The target is a thioredoxin family protein from Gammaproteobacteria.

Target sequence: MLKIESAQALSDARNGASLILFGGEQCGVCHALKPKLQDMLSTEFPLVSGYYIDCHGRAAGTCAQERVFSLPVVQIWLEGKLFAEFSRVFSLGQVQAAIAHPYRLLFE

The starting design is a helical minibinder of 86 residues: PSLYKEVVMRLMEEIKEEFRRAVENVKENGDDEDDEDDLEFLYEMYDEMMSQLEAALGGSDEVIKEWLKKNGYYDEYQYYKEELNQ

Computed backbone of the complex, before any changes:
């Protein structure tokens, strides 16, 4: 996953097909979730770019501007639009299902 | 209980409801193999969130306040504080 460190980098990531993980250095669940999401994208959705933003670090202001105040948050962006968002407690299957249908329409 | 503790307890109930919905989603949309792996991760996520909230609930008001700020719940606290005090 590519690290986002600015509001501009976040905006650029959202222009393409992307999964954006809002996490934090002190969020244990976020650290467990990150490799699982990377594996899902690389094996099932290779045309979706994965991004990570550290809301406890340099990008804290960017996360606040996006109103991300609870972690983790996973956003799916397609065609410049927020397609799905998951926060706090969610399954990997929920994330996969949200990507699968629009992914087929756009890339297959 | 203090207002800070009431916010933590309300968050715990919200997390429980989110967990129940996520479990139902896994059972409705998965097969047996995918269900088991997804449920295991979901329980780990739920246990971690609940453990953090339970630890915060046992702390002083200042500890809870700092926990809410650190984990991005402080704006929710301000919202609930205004609602409960109105």
């Amino acid at each position: 996953m590519l690290k986002i460190e600015s509001a501009q980098a976040l905006s650029d990531a959202r222009n393409g097909a992307s999964l954006i993980l809002f996490g934090g250095e002190q969020c244990g669940v976020c650290h467990a979730l990150k490799p699982k999401l990377q594996d899902m994208l690389s094996t099932e959705f290779p045309l979706v770019s994965g991004y990570y933003i550290d809301c406890h670090g340099r990008a804290a202001g960017t996360c606040a501007q996006e109103r991300v105040f609870s972690l983790p948050v996973v956003q799916i962006w397609l065609e410049g639009k927020l397609f799905a968002e998951f926060s706090r407690v969610f399954s990997l299957g929920q994330v996969q299902a949200a990507i699968a249908h629009p992914y087929r329409l756009l890339f297959e | 209980p203090s207002l800070y503790k009431e916010v933590v307890m309300r968050l715990m109930e919200e997390i429980k409801e989110e967990f129940r919905r996520a479990v139902e989603n896994v059972k409705e949309n998965g097969d047996d193999e995918d269900d088991e792996d997804d449920l295991e991760f979901l329980y780990e996520m739920y246990d971690e969130m609940m453990s953090q909230l339970e630890a915060a609930l046992g702390g002083s008001d200042e500890v809870i306040k700092e926990w809410l700020k650190k984990n991005g719940y402080y704006d929710e606290y301000q919202y609930y504080k205004e609602e409960l005090n109105q």

The site on the target combines helical residues (G28, V29, A32, L33, K36 and L92 to Q94) with loop residues (F69 and S87 to S91). In the starting design, binder helix 1 sets E14 and E18 against the target's R88, I15 against R88 and V89, F19 against V89, and N25 against Q94. From binder helix 2, F41 meets the target's L33 and K36, L42 meets F90 and S91, M45 meets V29, V89 and F90, and E48 meets V29. The binder's K70, G72 and Y73 add contacts further along the chain.

All structures and binding outcomes here are computational predictions, and none comes from an assay. Every mutation is in the binder, and each variant is compared with the parent sequence, the best design up to that point.

With L42I+E48M, predicted affinity falls. In the parent, helix 2 rests L42 on the target's F90 and S91, and E48 on V29. The variant cannot be placed reliably, so its contacts are unknown. Isoleucine branches closer to the backbone than leucine and may fit less well, but the loss could come from either mutation.

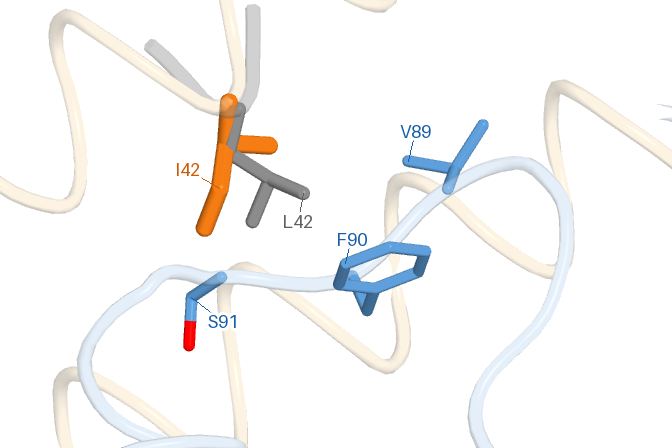
L42I near the target's V89, F90 and S91, with the old side chain in gray, the new one in orange and target residues in blue. These views use one predicted model apiece and draw its polar contacts as dashes; the discussion ignores those that don't recur across predictions.

M49Q outperforms the parent in silico by a wide margin. Methionine at this helix 2 position only grazes the target's R88 and V89, whereas glutamine settles against R88, and the binder's Y73 gives up its packing on that arginine. A polar amide of similar length is plausibly a better neighbor for a charged side chain, although no hydrogen bond is evident. M49Q is carried forward.

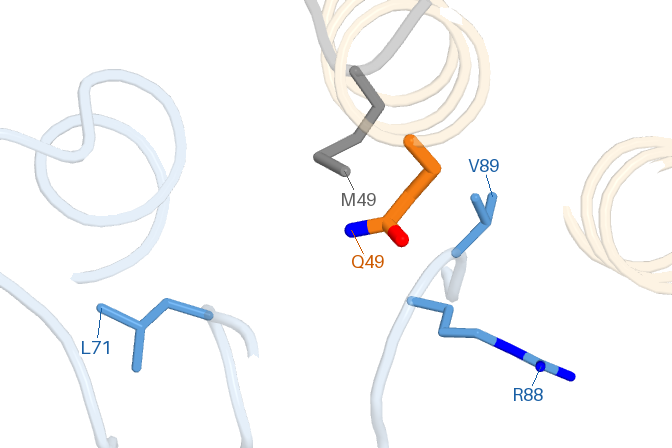
M49Q with the target's L71, R88 and V89.

Predicted binding is improved by E54K. Neither residue at this helix 2 position keeps in touch with the target, but elsewhere the binder's D75 gains a salt bridge to the target's R67. Reversing a charge on this acidic binder may shift its electrostatics or its internal packing, so any effect is probably indirect. The parent sequence now contains M49Q+E54K.

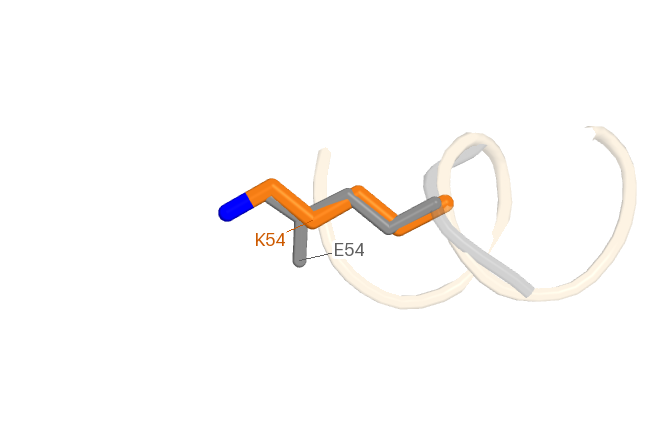
E54K, with no target residue near enough to be drawn.

For E18T, predicted affinity is far lower. E18 extends from helix 1 to lie along the target's R88 and form a salt bridge with it, and the threonine variant has no dependable docked structure. Threonine is short, neutral and less favorable in a helix, so it likely supplies neither the reach nor the charge needed to hold the arginine.

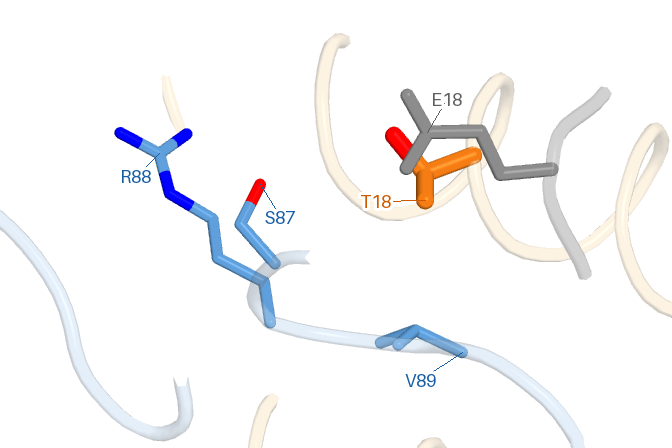
E18T beside the target's S87, R88 and V89.

I15V+E48Q leaves predicted binding essentially unchanged. Valine, one carbon smaller than isoleucine, only brushes the target's R88 and V89, where I15 sits against R88. E48 has no lasting contact in this parent, while Q48 touches the target's V29 and hydrogen-bonds to the backbone of L71, as the binder's Q49 now does too. The gains may offset the looser packing, or both mutations may matter little. Neither is kept.

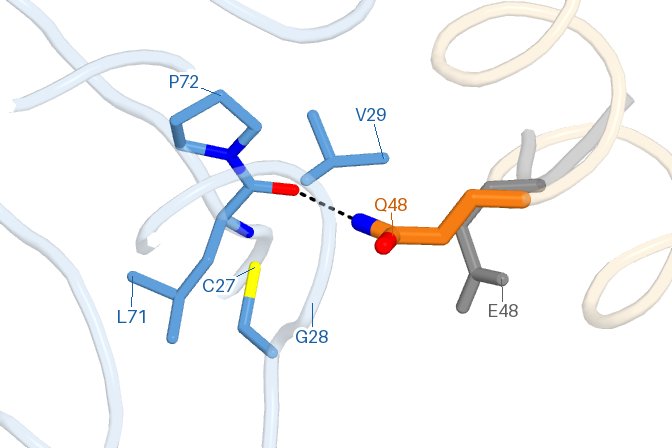
E48Q with the target's C27, G28, V29, L71 and P72.

The variant I15V+Q49L scores below the parent. V15 again makes only glancing contact with the target's R88 and V89. L49 lies against R88 as glutamine does, and the binder's Y73 returns to that arginine, as when position 49 held methionine. Loss of the polar amide is a reasonable suspect, but V15 may also carry a cost now that Q48 is absent.

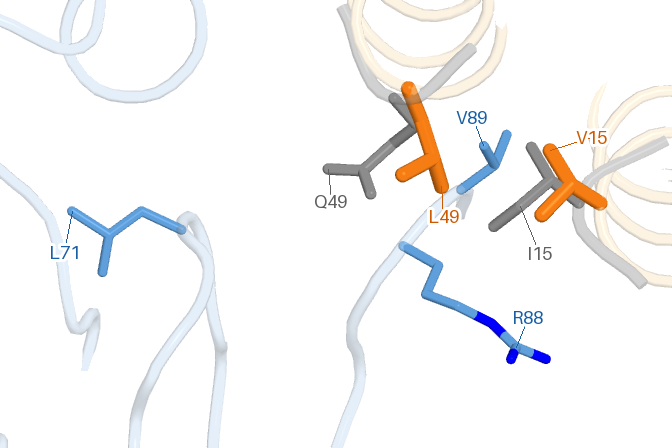
Q49L and I15V near the target's L71, R88 and V89.

E44Q scores about level with the parent. On helix 2, glutamate only skims the target's V29. Glutamine closes up against it, and the binder's E48 also comes into contact with that valine. Removing a charge beside a nonpolar group is chemically sensible, but the added contact brings no clear predicted benefit, and the mutation is dropped.

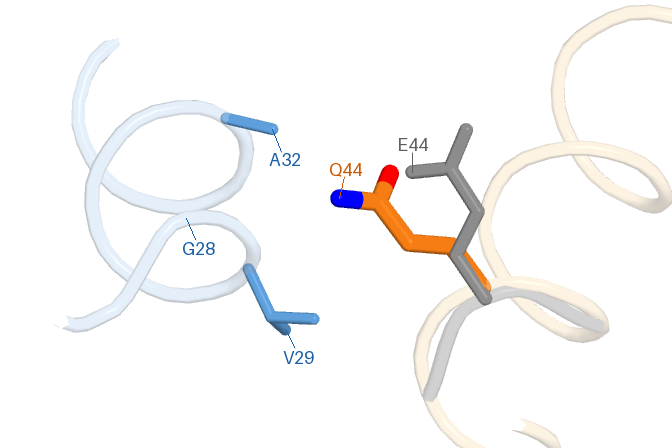
E44Q with the target's G28, V29 and A32.

Predicted affinity falls steeply with F19V+L42Q. In the parent, F19 on helix 1 covers the target's V89, and L42 on helix 2 leans on S91. No trustworthy arrangement of the complex emerges for the variant. Shrinking one hydrophobic side chain and making the other polar could weaken both the interface and the binder's own core, though their shares of the loss cannot be separated.

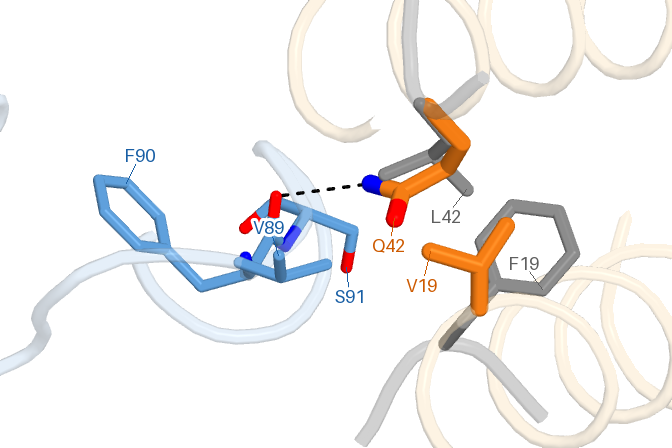
L42Q and F19V beside the target's V89, F90 and S91.

E14M+V26F underperforms heavily in silico. Both positions are on helix 1, where E14 forms a salt bridge with the target's R88 and V26 lies at the fringe of the target's S91. The variant's position on the target is uncertain. Methionine cannot pair with the arginine's charge, and phenylalanine may be too large for the space valine occupies. Either could account for the result.

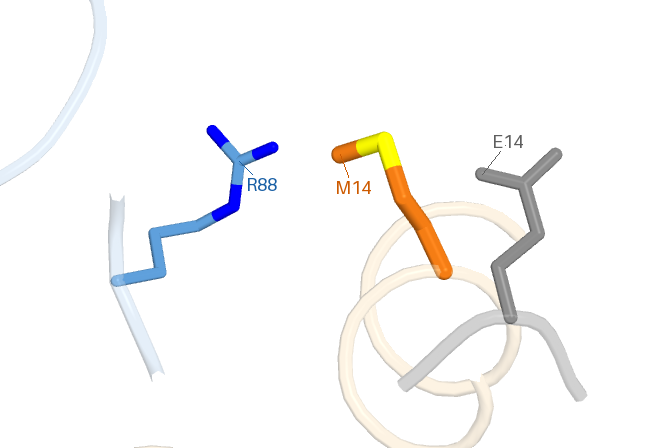
E14M next to the target's R88.

With E14P, predicted binding is reduced. The salt bridge to the target's R88 disappears, and proline hardly reaches the arginine. New contacts, from the binder's Y46 to the target's V89 and from Q49 to the backbone of L71, do not make up the difference. Both replacements at position 14 remove the acid, which suggests that its charge matters, although proline may also distort helix 1.

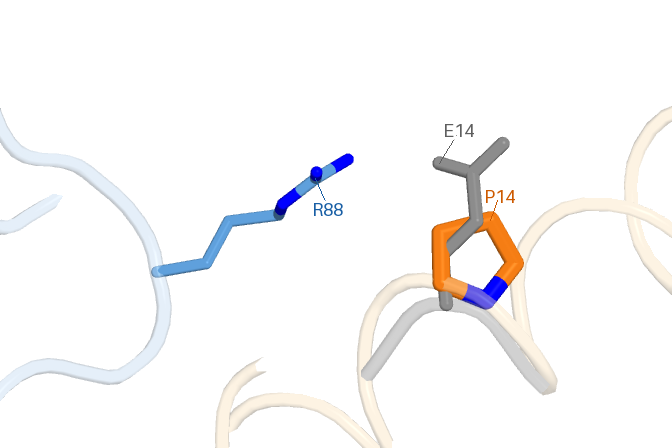
E14P next to the target's R88.

Predicted affinity holds roughly steady with N25D. From helix 1, the parent's asparagine hydrogen-bonds to the target's S91 and to the backbone of Q94, while resting on G93 and Q94. Aspartate has nearly the same shape and keeps all of this except the backbone bond. That bond may contribute little, or the new charge may compensate. N25 stays.

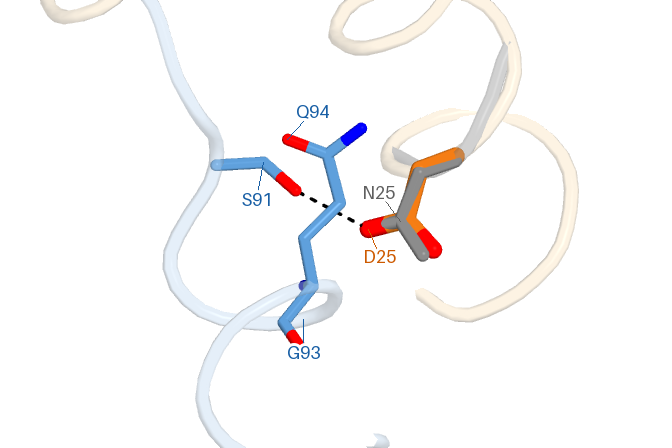
N25D with the target's S91, G93 and Q94.

Q49I+K70L scores far below the parent. Q49 lies against the target's R88, while K70 on helix 3 has only a marginal contact with the target's F69. The variant yields no reliable binding geometry. A branched, nonpolar side chain beside the arginine is a plausible cause, in keeping with the leucine variant, but a contribution from K70L cannot be excluded.

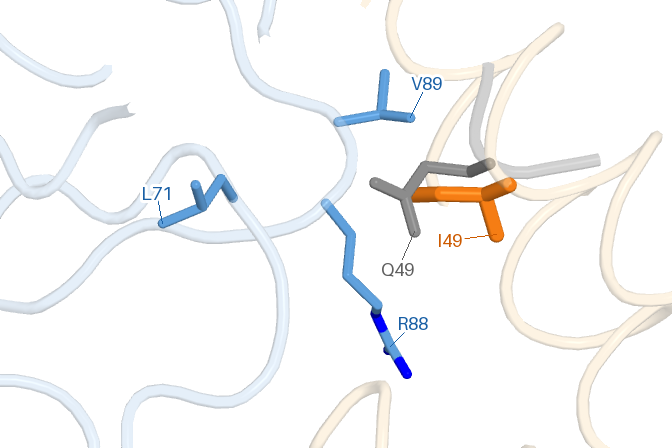
Q49I near the target's L71, R88 and V89, with the variant laid onto the earlier design's pose.

E44D makes no appreciable difference to predicted binding. The shorter aspartate, like glutamate, stays at the very edge of the target's V29. An acid has little to offer this nonpolar side chain, which may be why its length hardly matters. The parent sequence is retained.

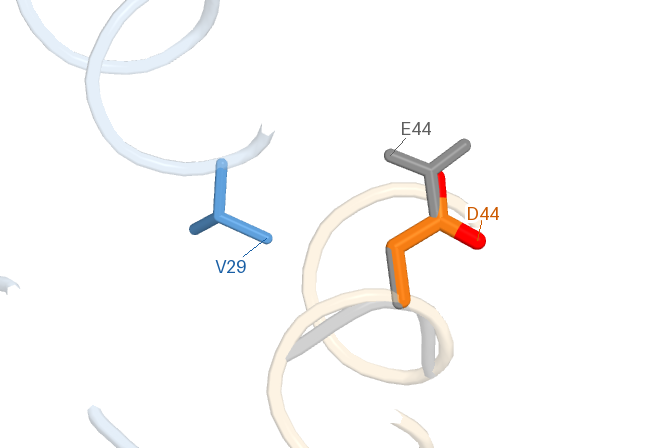
E44D beside the target's V29.

Under Q49F, predicted affinity falls sharply. Phenylalanine keeps the contact with the target's R88 and adds S70, but the binder's E18 no longer lies along R88, and F41 loses its contact with the target's K36. The bulky ring appears to disturb how both helices are seated. Taken with the methionine, leucine and isoleucine results, this points to a preference for a slim, polar side chain at position 49.

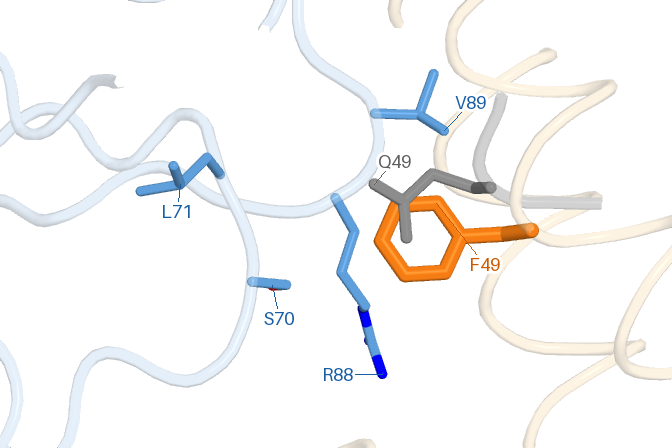
Q49F among the target's S70, L71, R88 and V89.

F19I gives a much lower predicted affinity. Isoleucine still touches the target's V89, and the binder's Q49 gains a hydrogen bond to the backbone of L71. However, E18 loses its packing along the target's R88, and D75 loses its salt bridge with R67. The aromatic ring may therefore help position the binder as well as cover V89, a reading that also fits the variant containing F19V.

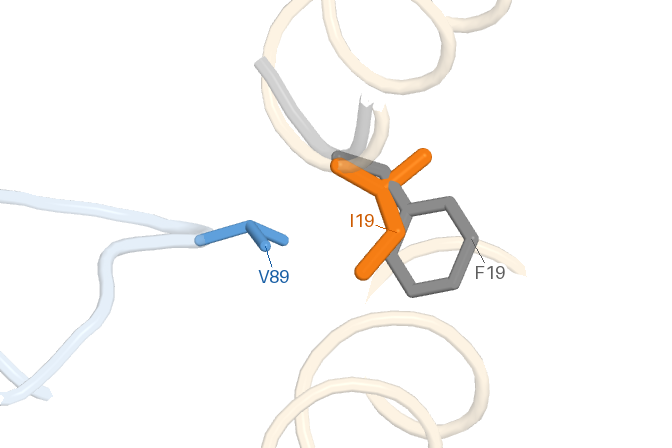
F19I against the target's V89.

For E44M+M45Q, predicted affinity rises. On helix 2, M44 lies across the target's V29 and A32, where glutamate scarcely reaches V29. Q45 gives up methionine's packing on V29 and F90, keeps V89, and forms a hydrogen bond to the backbone of F90. The mutations look complementary, with one covering nonpolar helix surface and the other satisfying a polar backbone group in the loop. Neither appears alone, so the credit belongs to the pair, and both are kept.

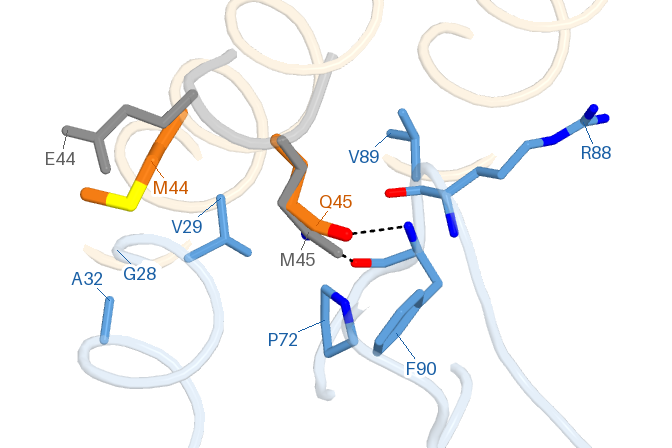
M45Q and E44M with the target's G28, V29, A32, P72, R88, V89 and F90.

The best design overall is E44M+M45Q+M49Q+E54K, which scores far above the starting design and has a confidently predicted interface.

Final sequence: PSLYKEVVMRLMEEIKEEFRRAVENVKENGDDEDDEDDLEFLYMQYDEQMSQLKAALGGSDEVIKEWLKKNGYYDEYQYYKEELNQ

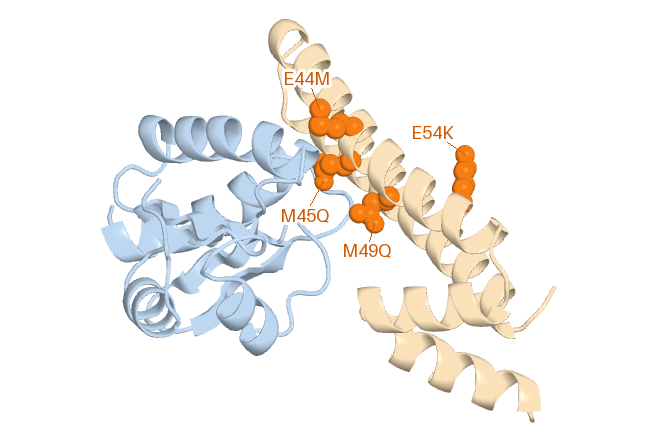
The final complex, with the target in pale blue, the binder in pale orange and the side chains that differ from the start as orange spheres.

The predictions favor a binder that surrounds the target's R88 with acidic and polar groups. Glutamates at binder positions 14 and 18 provide salt bridges, Q49 and I15 lie against the arginine, and Y73 hydrogen-bonds to it in the final design. The adjoining target loop suits a mixture of shapes and chemistries: aromatic F19 on V89, small A22 on F90, L42 on S91, and the amide of Q45 at the F90 backbone.

On the target's helical face, the favored design uses large hydrophobic side chains, with F41 spanning V29, A32, L33 and K36, and M44, introduced together with Q45, covering V29 and A32. Binder position 25 accepts asparagine or aspartate near the target's S91 and Q94. Lysine is preferred to glutamate at position 54, although it makes no steady contact.

The predictions argue against removing either acid that pairs with R88, replacing F19 with a smaller branched residue, or putting a hydrophobic side chain at position 49. Changes to L42 also warrant caution, though the evidence comes only from paired mutations. A new contact is not enough to improve predicted binding, particularly when it comes at the expense of the arrangement around R88.